# Point edits to a nanobody against a bacterial HIT family protein

Target, a bacterial HIT family protein: MPCPFCAMPVERVIAENESGFVIRDGFPVSPGHTLIIPHRHIGSFFELNQQERDDLFELLDQAKLVLDQEFKPNAYNIGINDGPAAGQTVPHLHIHLIPRFDGDMADPRGGVRYVIPEKADYWTAR

Starting nanobody (numbered sequentially, not by an antibody scheme): EVQLVESGGGLVQPGGSLRLSCAASGVISSNNIMGWFRQAPGKGREFVATHSSFGGKSRTNYADSVKGRFTISRDNAGNSVYLQMNSLRAEDTAVYYCLFRNYSSTNPFNYYDYWGQGTQVTVSS

Backbone model:
Amino acid sequence: MPCPFCAMPVERVIAENESGFVIRDGFPVSPGHTLIIPHRHIGSFFELNQQERDDLFELLDQAKLVLDQEFKPNAYNIGINDGPAAGQTVPHLHIHLIPRFDGDMADPRGGVRYVIPEKADYWTAR
Amino acid sequence: EVQLVESGGGLVQPGGSLRLSCAASGVISSNNIMGWFRQAPGKGREFVATHSSFGGKSRTNYADSVKGRFTISRDNAGNSVYLQMNSLRAEDTAVYYCLFRNYSSTNPFNYYDYWGQGTQVTVSS
């Protein structure tokens, strides 16, 4: 199957630099859910060279500033599903930048710990 | 401002070739994308190909429908983009538009898109 990120239409791209580009997620979990994606077709964050990491993080920094102004979120989750065992479904690296808003969950504690839900809570007495 | 001048359209038989040209002039950033979109009657504008230039590196990208048949390139100065269209088919019939996306040198989210006037490509027996 063709990779959806390798041939991204220019209309979807909201920012771009030497190593990567930025789009809004097609299935957002929150307003402004954003993806930072390398140009090169690689599946793993650990396959990036140093220049690519620097360039992608520049896009991430700028994306946060744009989201701050446009959506005014209270916080962010930032994450990568690196490999199928971690839930990667498109085998092309994409960094998730997910704006969070006060009240979007009753108890937001745990965050990324919920990748294994039964191990997430360490703060409740047991 | 960027100004675009397109040329090279026309009528061609199936299997034939055409070469489109687009020349950009004005205030041109070293970080930019040039490319081609097309619009067939009654359809939306469709991506065809782009040639990106960022930090002195270039990258090409093609729609699946044209891969292997179309080639995008730039002149040495980088101000003109060309689309070599080979093995043309009836479904390639459309108005082809040149895109110039001019980026800020300091903010990758700041850019402006310039579009050409369009040039007609007709593939017919």
């Amino acid at each position: 199957m063709p990779c959806p990120f390798c041939a991204m239409p220019v209309e979807r791209v909201i920012a771009e630099n030497e190593s990567g580009f930025v789009i809004r997620d097609g299935f957002p979990v929150s307003p402004g859910h954003t993806l930072i994606i390398p140009h090169r077709h690689i599946g793993s964050f650990f396959e990036l060279n140093q220049q690519e990491r620097d360039d992608l993080f520049e896009l991430l920094d700028q994306a946060k500033l744009v989201l701050d102004q446009e959506f005014k979120p209270n916080a962010y989750n930032i994450g990568i599903n690196d490999g199928p065992a971690a839930g990667q479904t498109v085998p092309h690296l994409h960094i998730h930048l997910i704006p969070r808003f006060d009240g979007d969950m009753a108890d937001p504690r745990g965050g990324v710990r919920y990748v294994i839900p039964e191990k997430a809570d360490y703060w409740t007495a047991r | 401002e960027v100004q675009l001048v397109e040329s090279g359209g026309g009528l061609v038989q199936p299997g034939g070739s055409l070469r489109l040209s687009c020349a950009a002039s004005g205030v041109i950033s070293s970080n930019n994308i040039m490319g081609w979109f097309r619009q067939a009657p009654g359809k939306g504008r469709e991506f065809v190909a782009t040639h990106s230039s960022f930090g002195g590196k270039s990258r090409t990208n093609y729609a699946d429908s044209v891969k292997g048949r179309f080639t995008i390139s730039r002149d040495n100065a980088g101000n003109s983009v060309y689309l070599q269209m080979n093995s043309l088919r009836a479904e390639d019939t459309a108005v082809y538009y040149c895109l110039f996306r001019n980026y800020s040198s300091t903010n990758p989210f700041n850019y402006y898109d310039y579009w050409g006037q369009g040039t007609q490509v007709t593939v017919s027996s």

All structures and binding outcomes here were computed predictions, and none was measured in the lab.

## 1. Positions 59 and 109

The first mutant combined R to S at position 59 with F to L at position 109, and was predicted to bind far more weakly than the starting design. In CDR2, R59 had hydrogen-bonded to the target's H39 and E18 backbone. In CDR3, F109 had rested against a largely hydrophobic patch formed by target I14, A15, V22, Q62, A63 and V66. The mutant could not be placed reliably, and either smaller side chain may have been responsible.

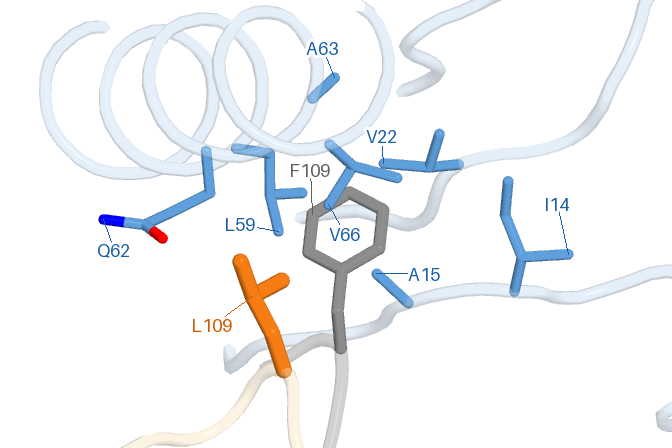
F to L at position 109, overlaid on the earlier pose near target I14, V22 and V66, with the old side chain gray, the new one orange and target residues blue. In every panel, a dashed line is a polar contact in that particular model; a bond that most other predictions lack is treated as absent in the text.

## 2. Position 55

G to D at position 55 was expected to reduce affinity. This CDR2 glycine had only grazed target E18, and the mutant's binding mode was uncertain. A carboxylate beside a glutamate may have been repelled, or the loop may have needed glycine's flexibility.

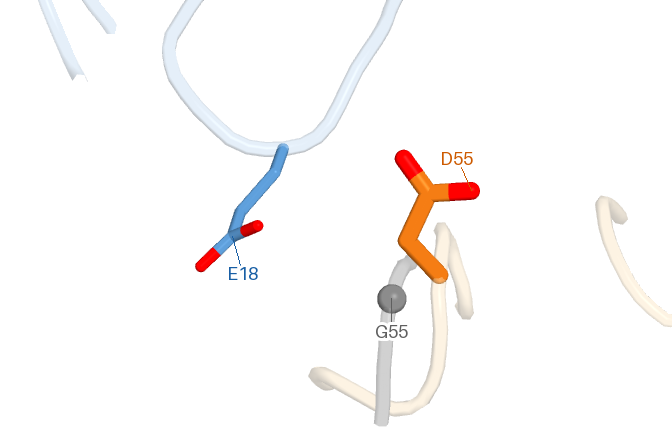
G to D at position 55, with target E18.

## 3. Position 59

With R to N at position 59, predicted binding was reduced and no dependable pose emerged. Asparagine can form hydrogen bonds, but it is short and neutral, and probably could not replace arginine's reach toward target E18 and H39.

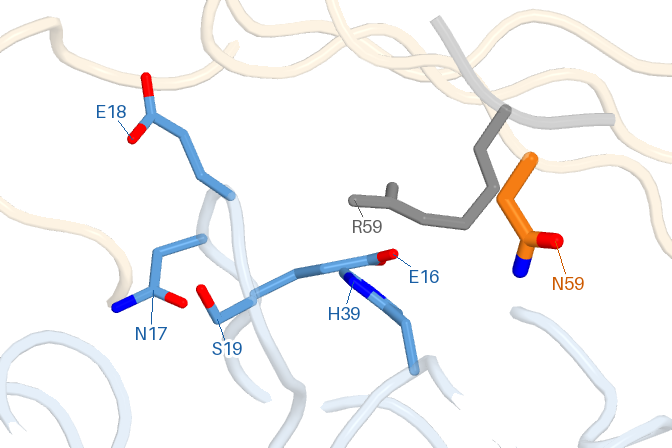
R to N at position 59, with target E16 to S19 and H39.

## 4. Positions 59 and 101

The mutant with R to Q at position 59 and R to V at position 101 was expected to be a much weaker binder. In CDR3, R101 had lain against target V10 and hydrogen-bonded to the backbone of V10 and V13, which a valine side chain cannot do. The complex was poorly defined, and the effects of losing each arginine could not be separated.

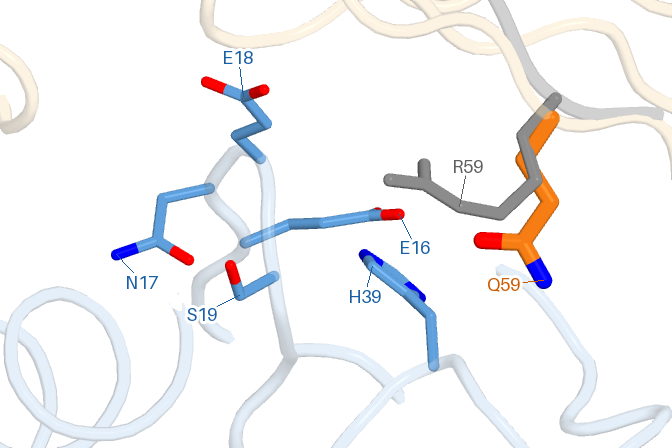
R to Q at position 59, overlaid on the earlier pose near target E18 and H39.

## 5. Position 59

R to T at position 59 was predicted to diminish binding sharply, leaving no trustworthy pose. Threonine's hydroxyl sits close to the main chain, probably too far back to take over the bonds to target E18 and H39.

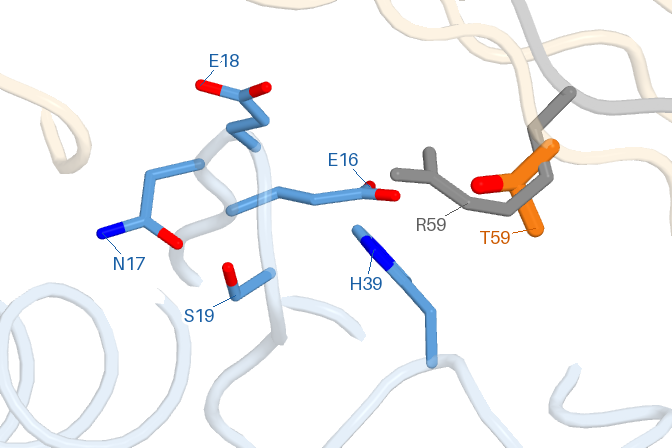
R to T at position 59, with target E16 to S19 and H39.

## 6. Positions 53 and 110

S to R at position 53 together with N to D at position 110 was expected to enhance affinity, and this mutant replaced the start as the working design. Neither the CDR2 site (53) nor the CDR3 site (110) touched the target consistently, before or after. The contacts therefore did not explain the gain, and neither edit could be credited alone.

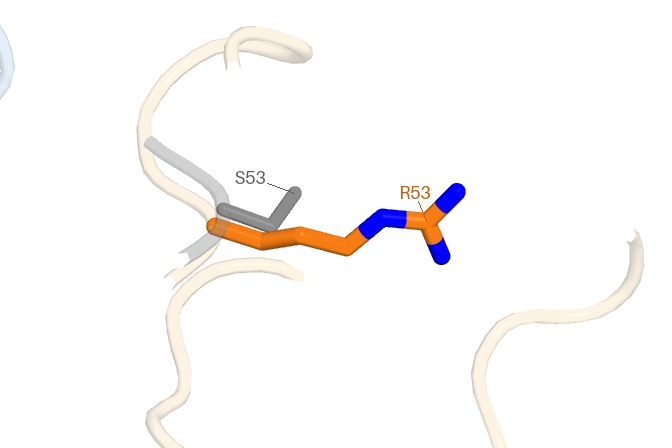
S to R at position 53, with no target residue near enough to draw.

## 7. Position 54

After F to W at position 54, the nanobody was predicted to bind much more weakly than the working design. The CDR2 phenylalanine had lain across target E16, N17 and E18, at the end of a strand. The mutant had no clear pose, suggesting that the larger indole fitted this surface poorly.

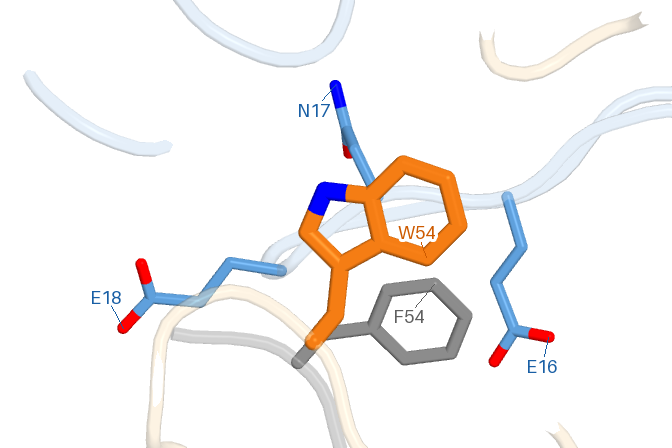
F to W at position 54, with target E16, N17 and E18.

## 8. Positions 55 and 59

Pairing G to A at position 55 with R to Y at position 59 greatly reduced predicted binding. G55 had brushed target E18, while R59 had hydrogen-bonded to target H39. Lost loop flexibility or the exchange of a flexible cation for a rigid ring could have mattered, but the mutant's placement was too uncertain to tell.

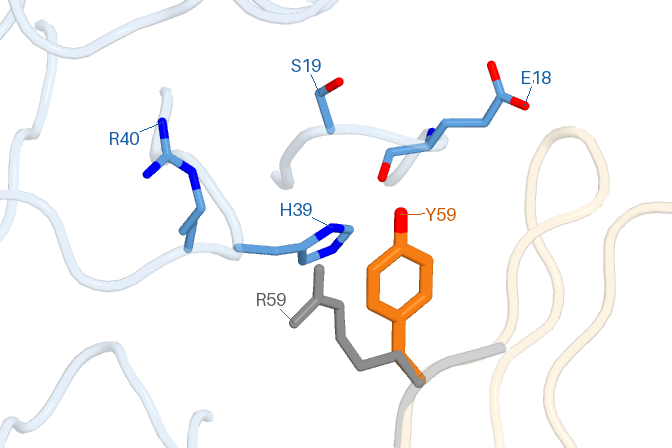
R to Y at position 59, overlaid on the earlier pose near target E18, H39 and R40.

## 9. Position 111

Y to F at position 111 was predicted to boost binding, and the edit joined the working design. In CDR3, the tyrosine had contacted target I14 and hydrogen-bonded to the target's V13 backbone. Phenylalanine gave up that bond but stayed against I14. The ring's hydrophobic contact was apparently what counted, and the hydroxyl may not have repaid the cost of shedding its water.

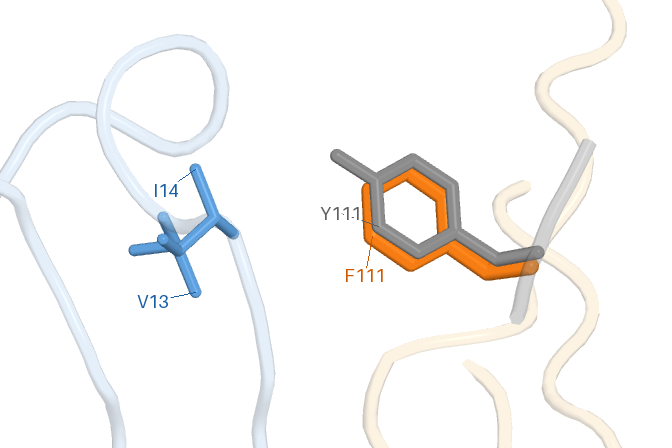
Y to F at position 111, with target V13 and I14.

## 10. Position 59

R to N at position 59, now made in the updated working design, was expected to give a far weaker binder. Here R59 had simply leaned on target H39, with no hydrogen bond, yet the mutant again lacked a reliable pose. This suggested that arginine's length or charge mattered beyond any particular bond.

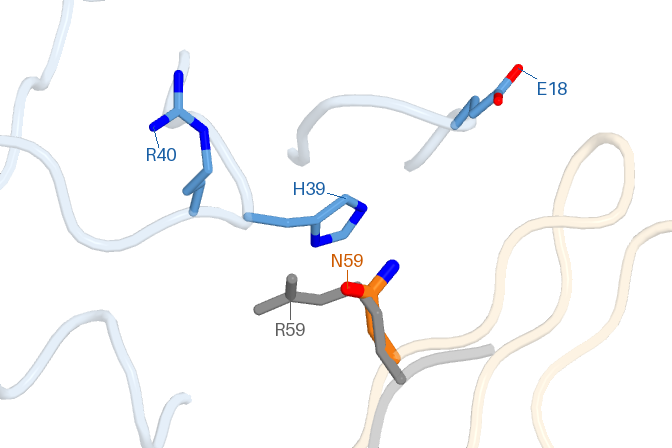
R to N at position 59, with target E18, H39 and R40.

## 11. Position 99

Predicted binding fell steeply with L to R at position 99. This leucine, at the base of CDR3, had pressed against V10 in a short target helix. The mutant could not be positioned with confidence, probably because a long, charged side chain suited that nonpolar contact poorly.

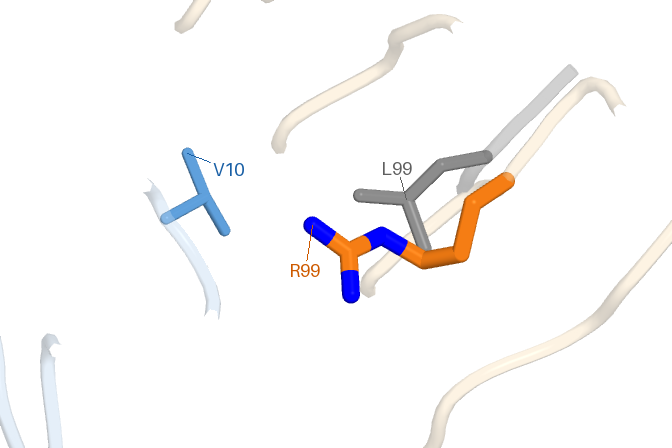
L to R at position 99, with target V10.

## 12. Position 107

N to Y at position 107 was expected to reduce affinity substantially. The CDR3 asparagine had just reached target Q62, whereas tyrosine made no lasting contact. Next door, binder P108 lost a backbone-to-backbone hydrogen bond with target E16, so the bulky ring may have shifted the loop.

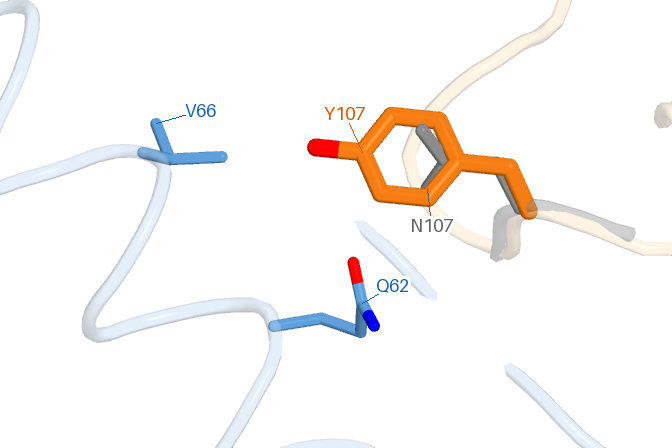
N to Y at position 107, with target Q62 and V66.

## 13. Positions 55 and 111

A mutant carrying G to Q at position 55 and F to L at position 111 was predicted to bind far more weakly. G55 had skimmed target E18, and F111 had covered target I14. No convincing pose remained. Glutamine may have constrained CDR2, or leucine may have covered I14 less well than a ring.

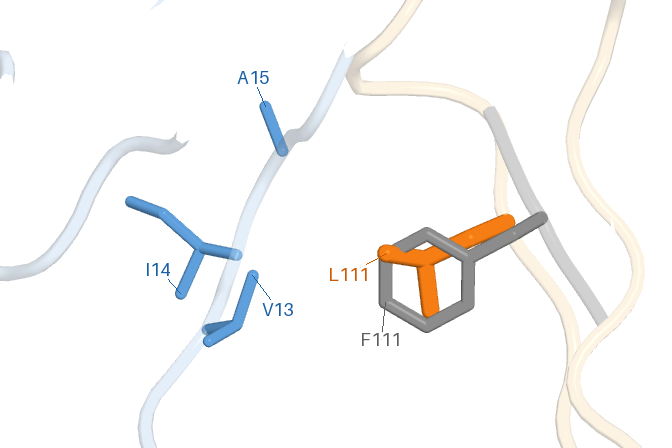
F to L at position 111, with target V13, I14 and A15.

## 14. Position 33

With I to T at position 33, predicted binding improved, and the mutant became the working design. Both side chains at this CDR1 site made only glancing contact with target V10 and E16. Elsewhere, framework F47 gained a contact with target P9, so the smaller, more polar threonine may have let the nanobody settle differently.

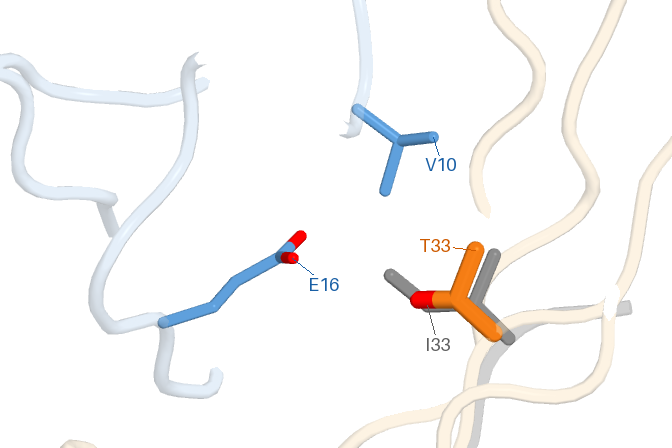
I to T at position 33, with target V10 and E16.

## 15. Position 59

R to V at position 59 was predicted to diminish binding greatly. Valine still touched target H39 but could not keep the hydrogen bond that arginine made in this working design. Binder P108 also lost its backbone bond to target E16. Touching H39 was apparently not enough.

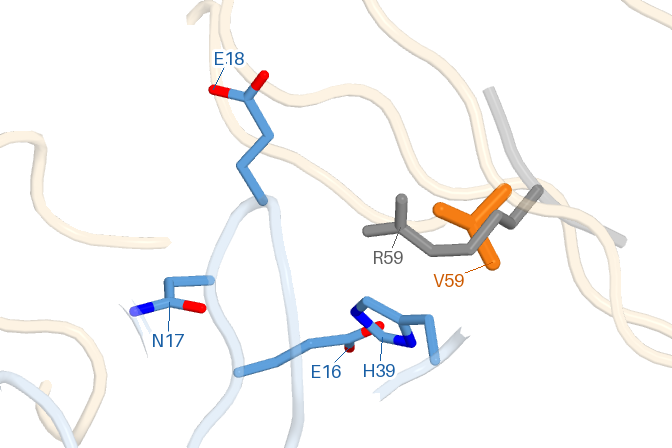
R to V at position 59, with target E16 to E18 and H39.

## 16. Position 50

The mutant with T to E at position 50 was expected to be a weaker binder. In CDR2, threonine had sat against target V10, and glutamate traded that contact for a hydrogen bond to the V10 backbone. The bond probably did not offset placing a charge beside a hydrophobic residue.

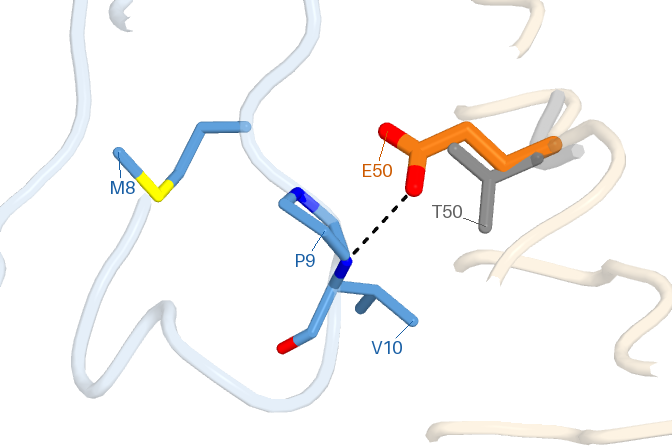
T to E at position 50, with target M8, P9 and V10.

## 17. Position 99

L to A at position 99 was expected to cause a large drop in affinity, and the pose became uncertain. Alanine is nonpolar but was probably too short to reach target V10. Together with the arginine mutant, this pointed to a need for both bulk and hydrophobicity.

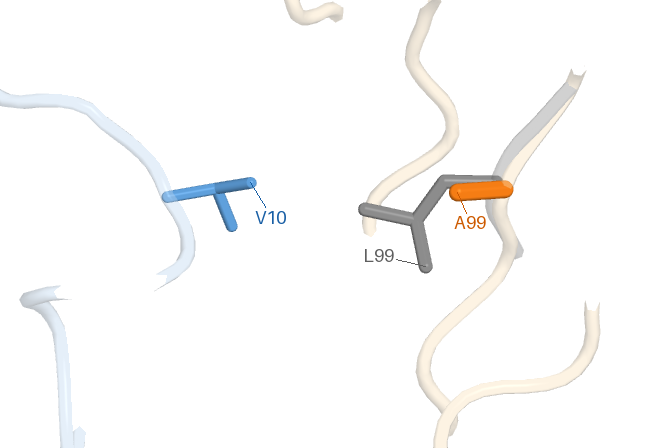
L to A at position 99, overlaid on the earlier pose near target V10.

## The final design and what the target favored

The best design was mutant 14, which carried I to T at position 33, S to R at position 53, N to D at position 110 and Y to F at position 111. It was predicted to bind far more tightly than the start, although its modelled interface was only moderately confident.

Final sequence: EVQLVESGGGLVQPGGSLRLSCAASGVISSNNTMGWFRQAPGKGREFVATHSRFGGKSRTNYADSVKGRFTISRDNAGNSVYLQMNSLRAEDTAVYYCLFRNYSSTNPFDFYDYWGQGTQVTVSS

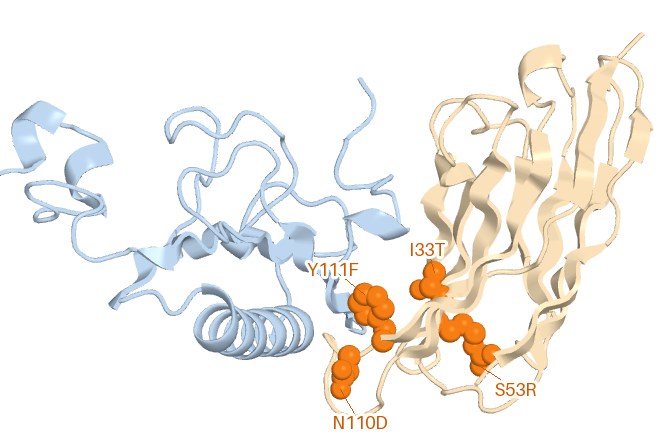
The final complex, with the target pale blue, the binder pale orange and side chains that differ from the start as orange spheres.

The predictions favored nonpolar contact around target V10, which was surrounded by binder F37, T50 and L99, with R101 bonding to the nearby target backbone. Leucine was preferred at binder position 99, and phenylalanine over tyrosine at 111, against target I14. Binder F109 covered the neighboring patch between the target's strands and helix, though neither it nor R101 was edited alone.

Along the target's acidic E16 to E18 stretch, binder F54 supplied a flat ring, K57 formed a salt bridge with E18, and Y103 and the P108 backbone hydrogen-bonded to E16. Beside target H39, the predictions favored the long, positive arginine at binder position 59 over every replacement tried.

They disfavored new charges beside target V10, a much smaller residue at binder position 99, bulkier rings at 54 or 107, and aspartate in place of G55. The predicted gains came from removing a hydroxyl and from edits at or beyond the rim of the interface, with the central side chains otherwise left intact.